# Mutating an antibody against a prolamin-like protein

The binder covers a mostly helical surface, where greasy side chains lie among charged ones, on a prolamin-like domain-containing protein from Brassiceae. The sequence shown may be just one domain of that protein.

Target: MERKQIKAMFFILTMIMALVCHHQSEAISFVGRLKCVLDIRSVEGCVDAIKKATKGDSRGLDKQCCDAISGLTNDCLPIIFSGGPAIGLLVKAACTHKFDDVN

Starting antibody Fv: VH: QVQLLESGGKLVKPGGSLRLSCAASGFTSSDPAMIWIRQAPGKGLEWISYINSIIDDIIYADSLMGRFTISRDNAKNSLYLQMNSLRTEDTAVYYCARVEHYRGPYGNYFHYLGHWGQGTLVTVSS VL: DIVMTQSPLSLPVTPGEPASISCRSSQSVLDPNGNYYLEWYLQKPGQSPQLLIYLASNRESGVPDRFSGSGSGTDFTLKISRVEAEDAGVYYCMQRLYAPLTFGGGTKVEIK

Computed backbone of the complex, before any changes:
């Protein structure tokens, strides 16, 4: 492939991915926002554990809370983790290390 | 007995500021959200703002143009609305309401505005 | 924004007769689980609004069975099978599937 064709292909793929992400990022419904919160609150101590984990203290993350966090949709992450989606990914990673990283 | 009570409504001049309060009592469980709704004299109902009861999640109606701030104090079981740069069109009765929920038989949640306060009148006039 | 359009604006009714109030949303208020997030409220003179119907057709606790809600898609109806004097007031529909939460313009029910 010529260098111009490769650049054009990457540009087109980038534009397609941006369009797909934009379409998939439609605003969550008001009902969906409340469901995100209720799913987490249904686990005792999980709200407080998330708040502490956002500040770097993951000791409160038990298995039930981590299972609930792993079940959150991508639309829930910016709602539950007000510091942004990167904070949500860090908390999910902490849960993985605590309960799935046996080896 | 469950009760929501708004307070702080009074006469203010255009460009002024005012803070409304909503005291909640008699609730035995934390529901997910609180809402402010207003009603201009002789007019219909207008949603203003939402705040989550547990996490930092807030939405404002675009018509407020960033002039209002919703907040809560969990220790006092209270909801607040700080209103700045008040205009005559902000004249209304202001209600607080609680989003209530229950879990359905398939693990789904149902939500509704089950309790409203009695309202507090804000009059913006020169 | 989802626009909620009510009709009629004013509805005089003879006691004991039925009443019907229409609400139309500018787009669907159906969630993925098959529920319509449409509510009906009654505001009696000098009072705050009170919930009558949630999820289009479910009566709130303490609401008489003469009130019923129905509808699908974007068209919803509140019916009162036999209007009583205490039913006078302004009826509002409201959707809360999407923010901003939006209300219909109201229907004033008057007892003749």
């Amino acid at each position: 492939m010529e260098r111009k064709q490769i650049k054009a292909m990457f540009f087109i793929l980038t534009m397609i991915m941006a369009l797909v992400c934009h379409h998939q990022s439609e605003a969550i419904s008001f009902v969906g926002r409340l469901k995100c919160v209720l799913d987490i609150r249904s686990v005792e101590g999980c709200v407080d554990a998330i708040k502490k984990a956002t500040k770097g203290d993951s000791r409160g993350l038990d298995k039930q809370c981590c299972d609930a966090i792993s079940g959150l949709t991508n639309d829930c992450l910016p709602i539950i983790f007000s510091g942004g989606p990167a904070i949500g990914l860090l908390v999910k990673a902490a849960c993985t290390h605590k309960f799935d990283d046996v080896n | 007995q469950v009760q929501l009570l708004e307070s702080g409504g009074k006469l203010v001049k255009p460009g002024g500021s005012l803070r409304l309060s909503c005291a909640a009592s008699g609730f035995t469980s934390s529901d997910p959200a609180m809402i402010w709704i207003r009603q201009a004299p002789g007019k219909g109902l207008e949603w203003i703002s939402y705040i989550n009861s547990i996490i930092d999640d807030i939405i404002y109606a675009d018509s407020l143009m960033g002039r209002f701030t919703i907040s809560r104090d969990n220790a006092k079981n209270s909801l607040y609305l700080q209103m700045n740069s008040l205009r005559t069109e902000d004249t209304a009765v202001y209600y607080c309401a609680r989003v209530e929920h229950y879990r359905g038989p398939y693990g789904n949640y149902f939500h509704y505005l089950g309790h409203w306060g009695q309202g507090t009148l804000v009059t913006v006039s020169s | 924004d989802i626009v909620m359009t009510q009709s009629p604006l004013s509805l005089p009714v003879t006691p004991g007769e039925p009443a019907s109030i229409s609400c139309r949303s500018s787009q669907s208020v159906l969630d993925p689980n098959g529920n319509y997030y449409l509510e009906w409220y009654l505001q009696k003179p000098g009072q705050s609004p009170q919930l009558l119907i949630y999820l289009a057709s479910n009566r709130e606790s303490g609401v008489p069975d003469r009130f019923s809600g129905s509808g699908s898609g974007t068209d919803f109806t509140l019916k009162i099978s036999r209007v009583e004097a205490e039913d006078a007031g302004v009826y509002y529909c409201m959707q809360r599937l999407y923010a901003p939460l939006t209300f219909g313009g109201g229907t004033k029910v008057e007892i003749k």

Numbering runs sequentially along each chain. All structures and outcomes here are computed, with binding judged from scores of predicted complexes rather than measured. Each design is built on, and compared with, the best so far, called the reference.

## Design 1: heavy-chain I to L at position 54

Heavy-chain I54, in CDR-H2, rests against target V37, R41 and V47, and its backbone hydrogen-bonds to K51. What happens when its branch point moves?

Result: Predicted affinity is about the same, and the reference stays. L54 loses V37 but keeps the other contacts, while light-chain Y98 picks up target I28. The similar size and greasiness of leucine probably explain the tolerance.

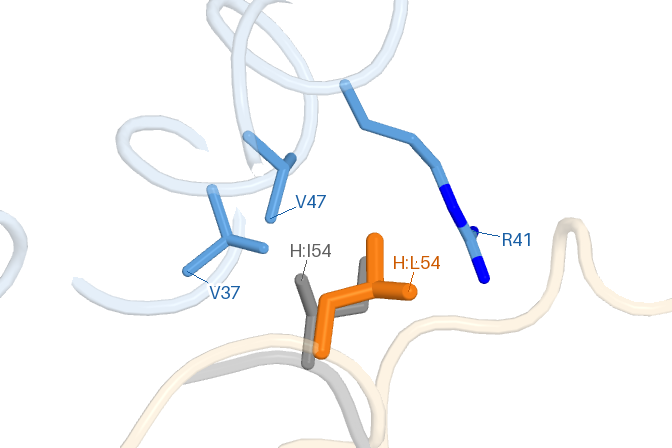
Heavy-chain I to L at position 54 beside target V37, R41 and V47, with the old side chain gray, the new one orange and target residues blue. The close-ups each come from a single predicted structure, whose polar contacts are dashed; the discussion ignores those that don't recur across predictions.

## Design 2: heavy-chain I to L at position 35, I to F at 54 and I to F at 59

Heavy-chain I35 has no steady target contact, I54 lies on target V37, R41 and V47, and I59 leans on target R33. How does a more aromatic surface fare?

Result: The design is far inferior by the score and is discarded. No reliable binding arrangement emerges. The rings may crowd the interface, but no single mutation can be blamed.

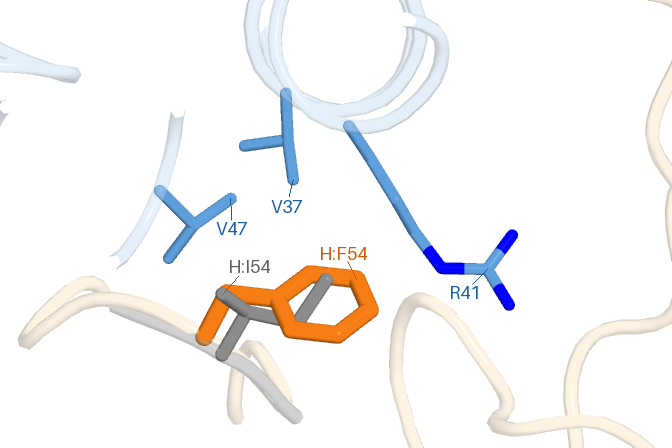
Heavy-chain I to F at position 54, with target V37, R41 and V47.

## Design 3: light-chain L to H at position 97 and Y to W at 98

In CDR-L3, L97 touches target S29 and V31 and forms a backbone-to-backbone hydrogen bond with F30. Its neighbor Y98 touches target S29. What do the new rings do?

Result: The pair is expected to reduce affinity and is dropped. W98 spreads across target A27, I28 and S29, whereas H97 retains only the backbone bond. Lost packing at 97 may outweigh the wider reach at 98.

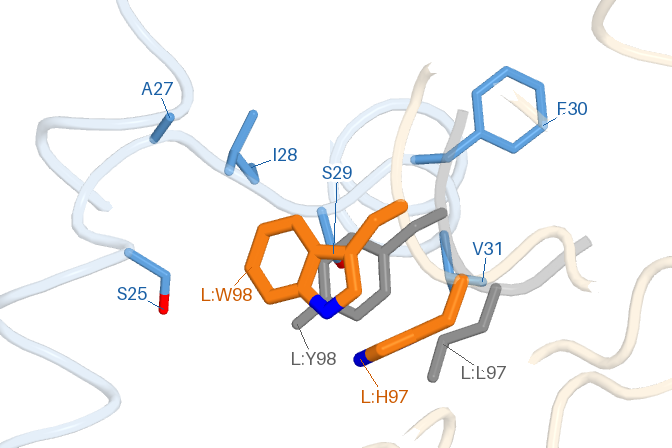
Light-chain L to H at position 97 and Y to W at 98, with target S25 and A27 through V31.

## Design 4: heavy-chain I to S at position 55

Heavy-chain I55 nestles against target V37, I79 and I80. How does a small polar residue compare?

Result: This mutation is expected to reduce affinity sharply, so I55 stays. The complex can no longer be modelled with confidence. Serine probably leaves this greasy patch without a hydrophobic partner.

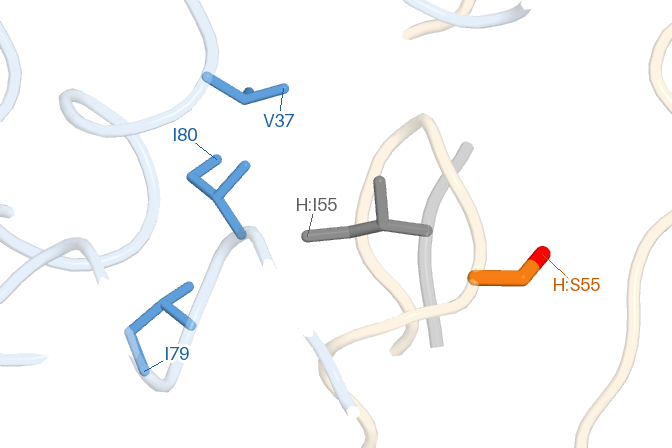
Heavy-chain I to S at position 55, with target V37, I79 and I80.

## Design 5: heavy-chain A to F at position 33 and Y to A at 50

Heavy-chain A33 only grazes target L34, while Y50 lies against target F30 and L34. What follows from relocating the aromatic ring?

Result: By the score, the design is inferior, and it is set aside. F33 meets target F30, R33 and L34, A50 keeps only F30, and heavy-chain I59 also reaches F30. The new ring may fit less well, though the contacts alone do not explain the decline.

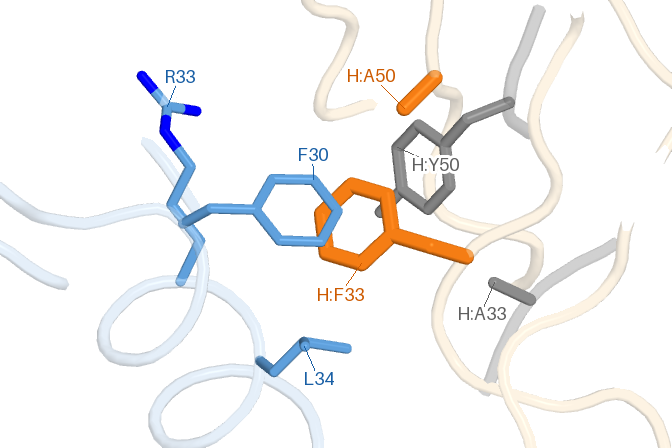
Heavy-chain A to F at position 33 and Y to A at 50, with target F30, R33 and L34.

## Design 6: heavy-chain Y to K at position 112

Heavy-chain Y112, in CDR-H3, makes no lasting contact with the target. What does a positive charge do here?

Result: The mutation is expected to enhance affinity, and this design becomes the reference. K112 also stays clear of the target. Light-chain Y98 gains target I28, and heavy-chain P32 loses target L38. These shifts leave the gain unexplained, and an indirect effect on the loop is possible.

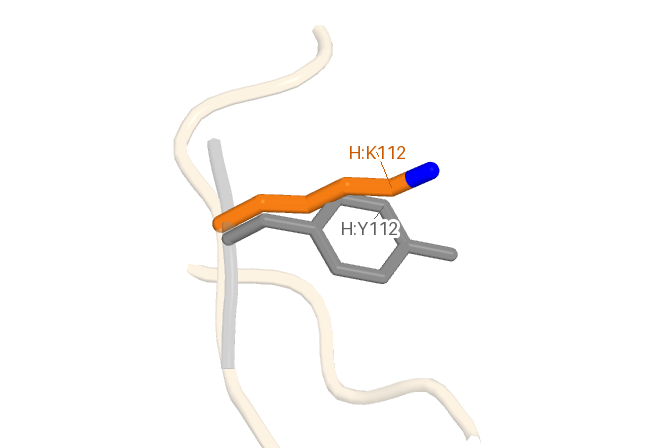
Heavy-chain Y to K at position 112, with no target residue near enough to draw.

## Design 7: heavy-chain I to L at position 54 and light-chain R to L at 96

Heavy-chain I54 sits on target V37, R41 and V47, and light-chain R96 just brushes target F30 and V31. How do leucines at both sites perform?

Result: Superior by the score, this design is the new reference. L96 settles against target F30, and L54 keeps V37, R41 and the K51 bond but loses V47. Heavy-chain P32, A33 and V99 gain target L38, L34 and F30 respectively, while light-chain L97 loses V31.

Removing a charge beside the F30 ring plausibly helps, since L54 made little difference earlier. However, the mutation at 96 is never tested alone.

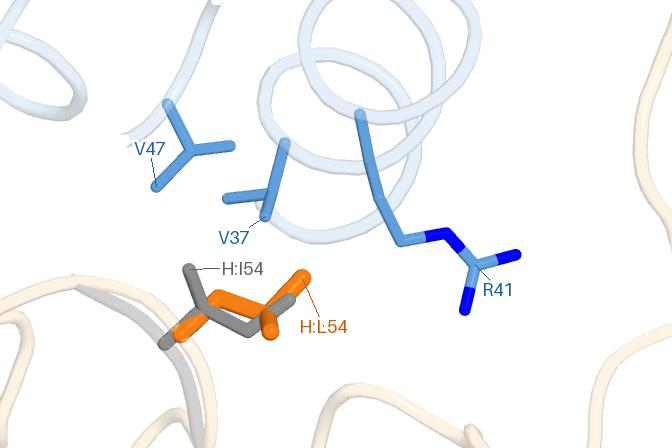
Heavy-chain I to L at position 54, with target V37, R41 and V47.

## Design 8: heavy-chain S to Q at position 30, Y to D at 50 and Y to I at 109

Heavy-chain S30 hydrogen-bonds to target R41 through both backbone and side chain. Y50 covers target F30 and L34, and Y109 covers K35 and L38. What is the combined effect?

Result: The trio is expected to reduce affinity greatly and is rejected. Q30 keeps only its backbone bond, D50 loses L34 and I109 loses K35. Heavy-chain L54 also loses its bond to target K51. Reduced aromatic cover and a charge beside F30 are plausible causes, but they cannot be separated.

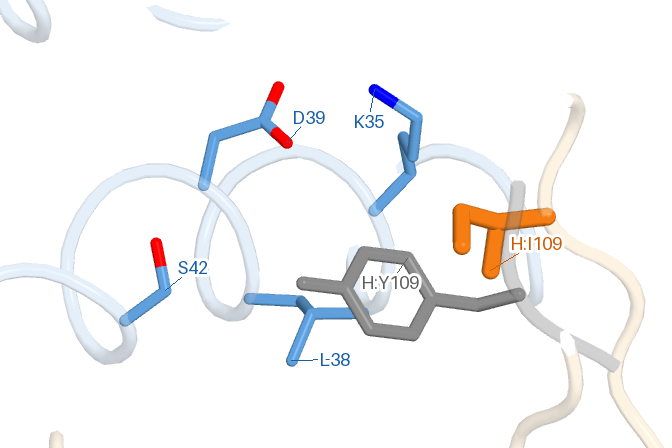
Heavy-chain Y to I at position 109, with target K35, L38, D39 and S42.

## Design 9: heavy-chain D to G at position 56

Heavy-chain D56 skims target S82. What happens without its side chain?

Result: The score shows little difference, so D56 stays. G56 has no steady contact, and heavy-chain P32 and A33 slip away from the target helix. The aspartate probably contributes little at this edge.

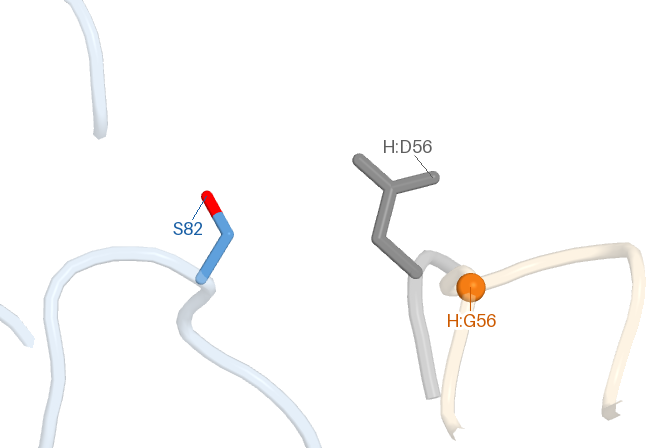
Heavy-chain D to G at position 56, with target S82.

## Design 10: heavy-chain P to Y at position 32 and H to S at 111, light-chain Y to E at 98

Heavy-chain P32 touches target L34 and L38, and H111 touches V31 and L34. Light-chain Y98 lies along target I28 and S29. How do these replacements compare?

Result: The design is inferior by the score, leaving the reference in place. Y32 only grazes target R41, S111 hardly reaches L34, and E98 loses I28. Thinner hydrophobic packing across all these sites is the likely cost.

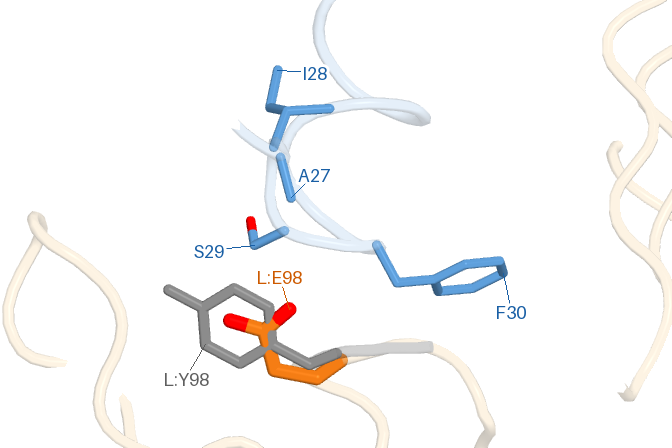
Light-chain Y to E at position 98, with target A27, I28, S29 and F30.

## Design 11: heavy-chain S to D at position 30, I to V at 55 and Y to W at 102

Heavy-chain S30 hydrogen-bonds to target R41, I55 contacts target V37, I79 and I80, and Y102 has no steady partner. What do these mutations do together?

Result: They are expected to enhance affinity, and all carry into the new reference. D30 keeps only the backbone bond to R41, V55 touches only V37, and W102 stays off the target. Heavy-chain Y109 gains a hydrogen bond to the backbone of target L38, while P32 loses L34.

The negative D30 may complement R41, although no salt bridge appears. Valine, unlike serine, keeps position 55 hydrophobic. No mutation earns the credit alone.

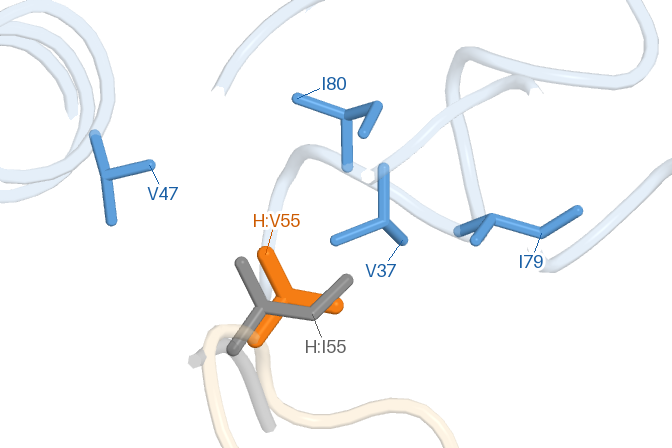
Heavy-chain I to V at position 55, with target V37, V47, I79 and I80.

## Design 12: light-chain L to M at position 97

Light-chain L97 now touches target S29 and bonds to the F30 backbone. What does a longer, flexible side chain change?

Result: Affinity is expected to stay about level, and L97 remains. M97 keeps those contacts and adds target V31, while light-chain Y98 loses target I28. The gain and loss may cancel.

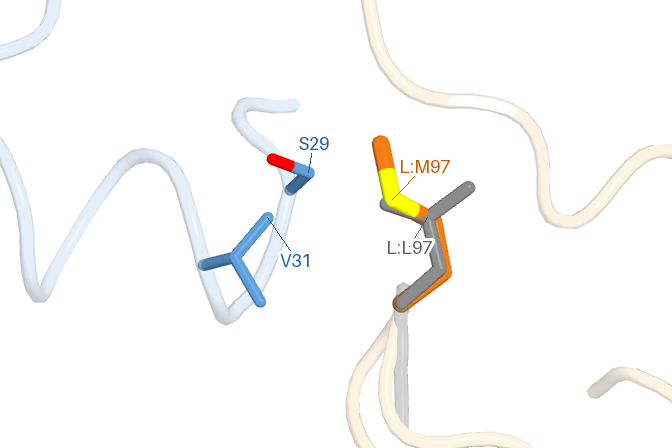
Light-chain L to M at position 97, with target S29 and V31.

## Design 13: heavy-chain L to R at position 54

Heavy-chain L54 rests on target V37 and R41, with its backbone bonded to K51. How does arginine fare here?

Result: This mutation is expected to reduce affinity and is not kept. R54 retains the backbone bond but gives up the packing and puts a positive charge near target R41. Repulsion and lost hydrophobic contact probably both contribute.

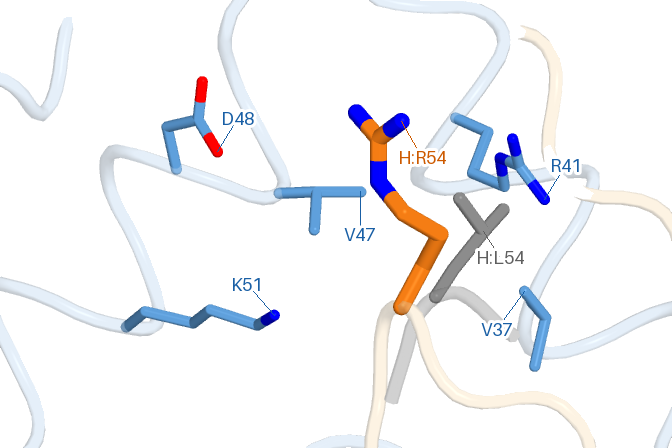
Heavy-chain L to R at position 54, with target V37, R41, V47, D48 and K51.

## Design 14: light-chain Y to D at position 37 and L to V at 101

Light-chain Y37 lies against target V31, and L101 against target F30. What comes of shrinking both?

Result: The score marks this design as inferior, and the reference holds. D37 scarcely reaches V31, while V101 keeps F30. Other light-chain residues close in on both, but heavy-chain A33 and Y50 lose target L34, and V99 loses F30. The binder may shift away from its heavy-chain contacts.

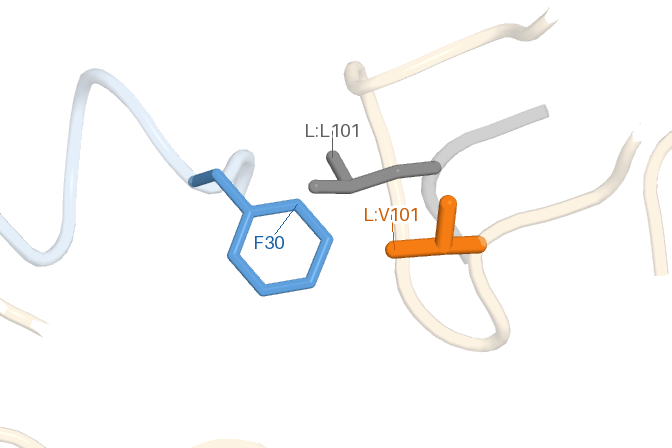
Light-chain L to V at position 101, with target F30.

## The overall best design

Design 11 is the best, and is far superior to the start by the score, with a confidently predicted interface. It carries heavy-chain D30, L54, V55, W102 and K112, plus light-chain L96.

Final sequence: VH: QVQLLESGGKLVKPGGSLRLSCAASGFTSDDPAMIWIRQAPGKGLEWISYINSLVDDIIYADSLMGRFTISRDNAKNSLYLQMNSLRTEDTAVYYCARVEHWRGPYGNYFHKLGHWGQGTLVTVSS VL: DIVMTQSPLSLPVTPGEPASISCRSSQSVLDPNGNYYLEWYLQKPGQSPQLLIYLASNRESGVPDRFSGSGSGTDFTLKISRVEAEDAGVYYCMQLLYAPLTFGGGTKVEIK

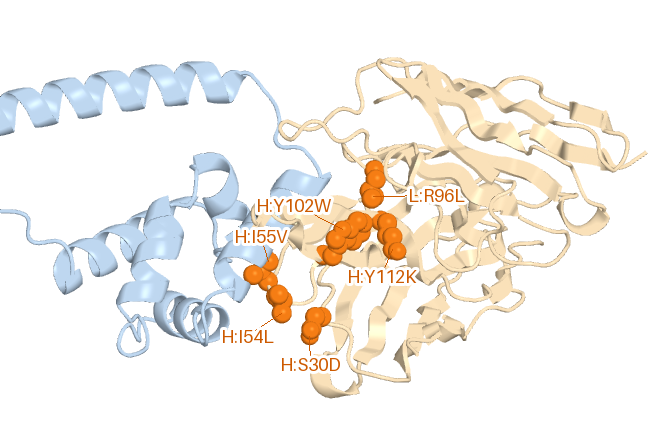
The final complex, with the target pale blue, the binder pale orange and side chains that differ from the start as orange spheres.

## What this target wants

The predictions favor hydrophobic and aromatic cover over target F30, V31, L34 and L38. Heavy-chain Y50, V99, Y109 and H111 supply it, along with light-chain Y37, L96 and L101, though the evidence comes largely from combined mutations. Near target V37, they favor aliphatic residues: I or L at heavy-chain 54, and I or V at 55. Light-chain 97 accepts L or M.

Polar contacts frame this core in the model. Heavy-chain D57 forms a salt bridge with target R33, D30 and H101 hydrogen-bond to R41, and the L54 backbone bonds to K51. Light-chain L97 bonds to the backbone of target F30.

The predictions disfavor serine at heavy-chain 55 and arginine at 54. Less certainly, they argue against adding rings at both heavy-chain 54 and 59, and against trading interface tyrosines for small or acidic residues.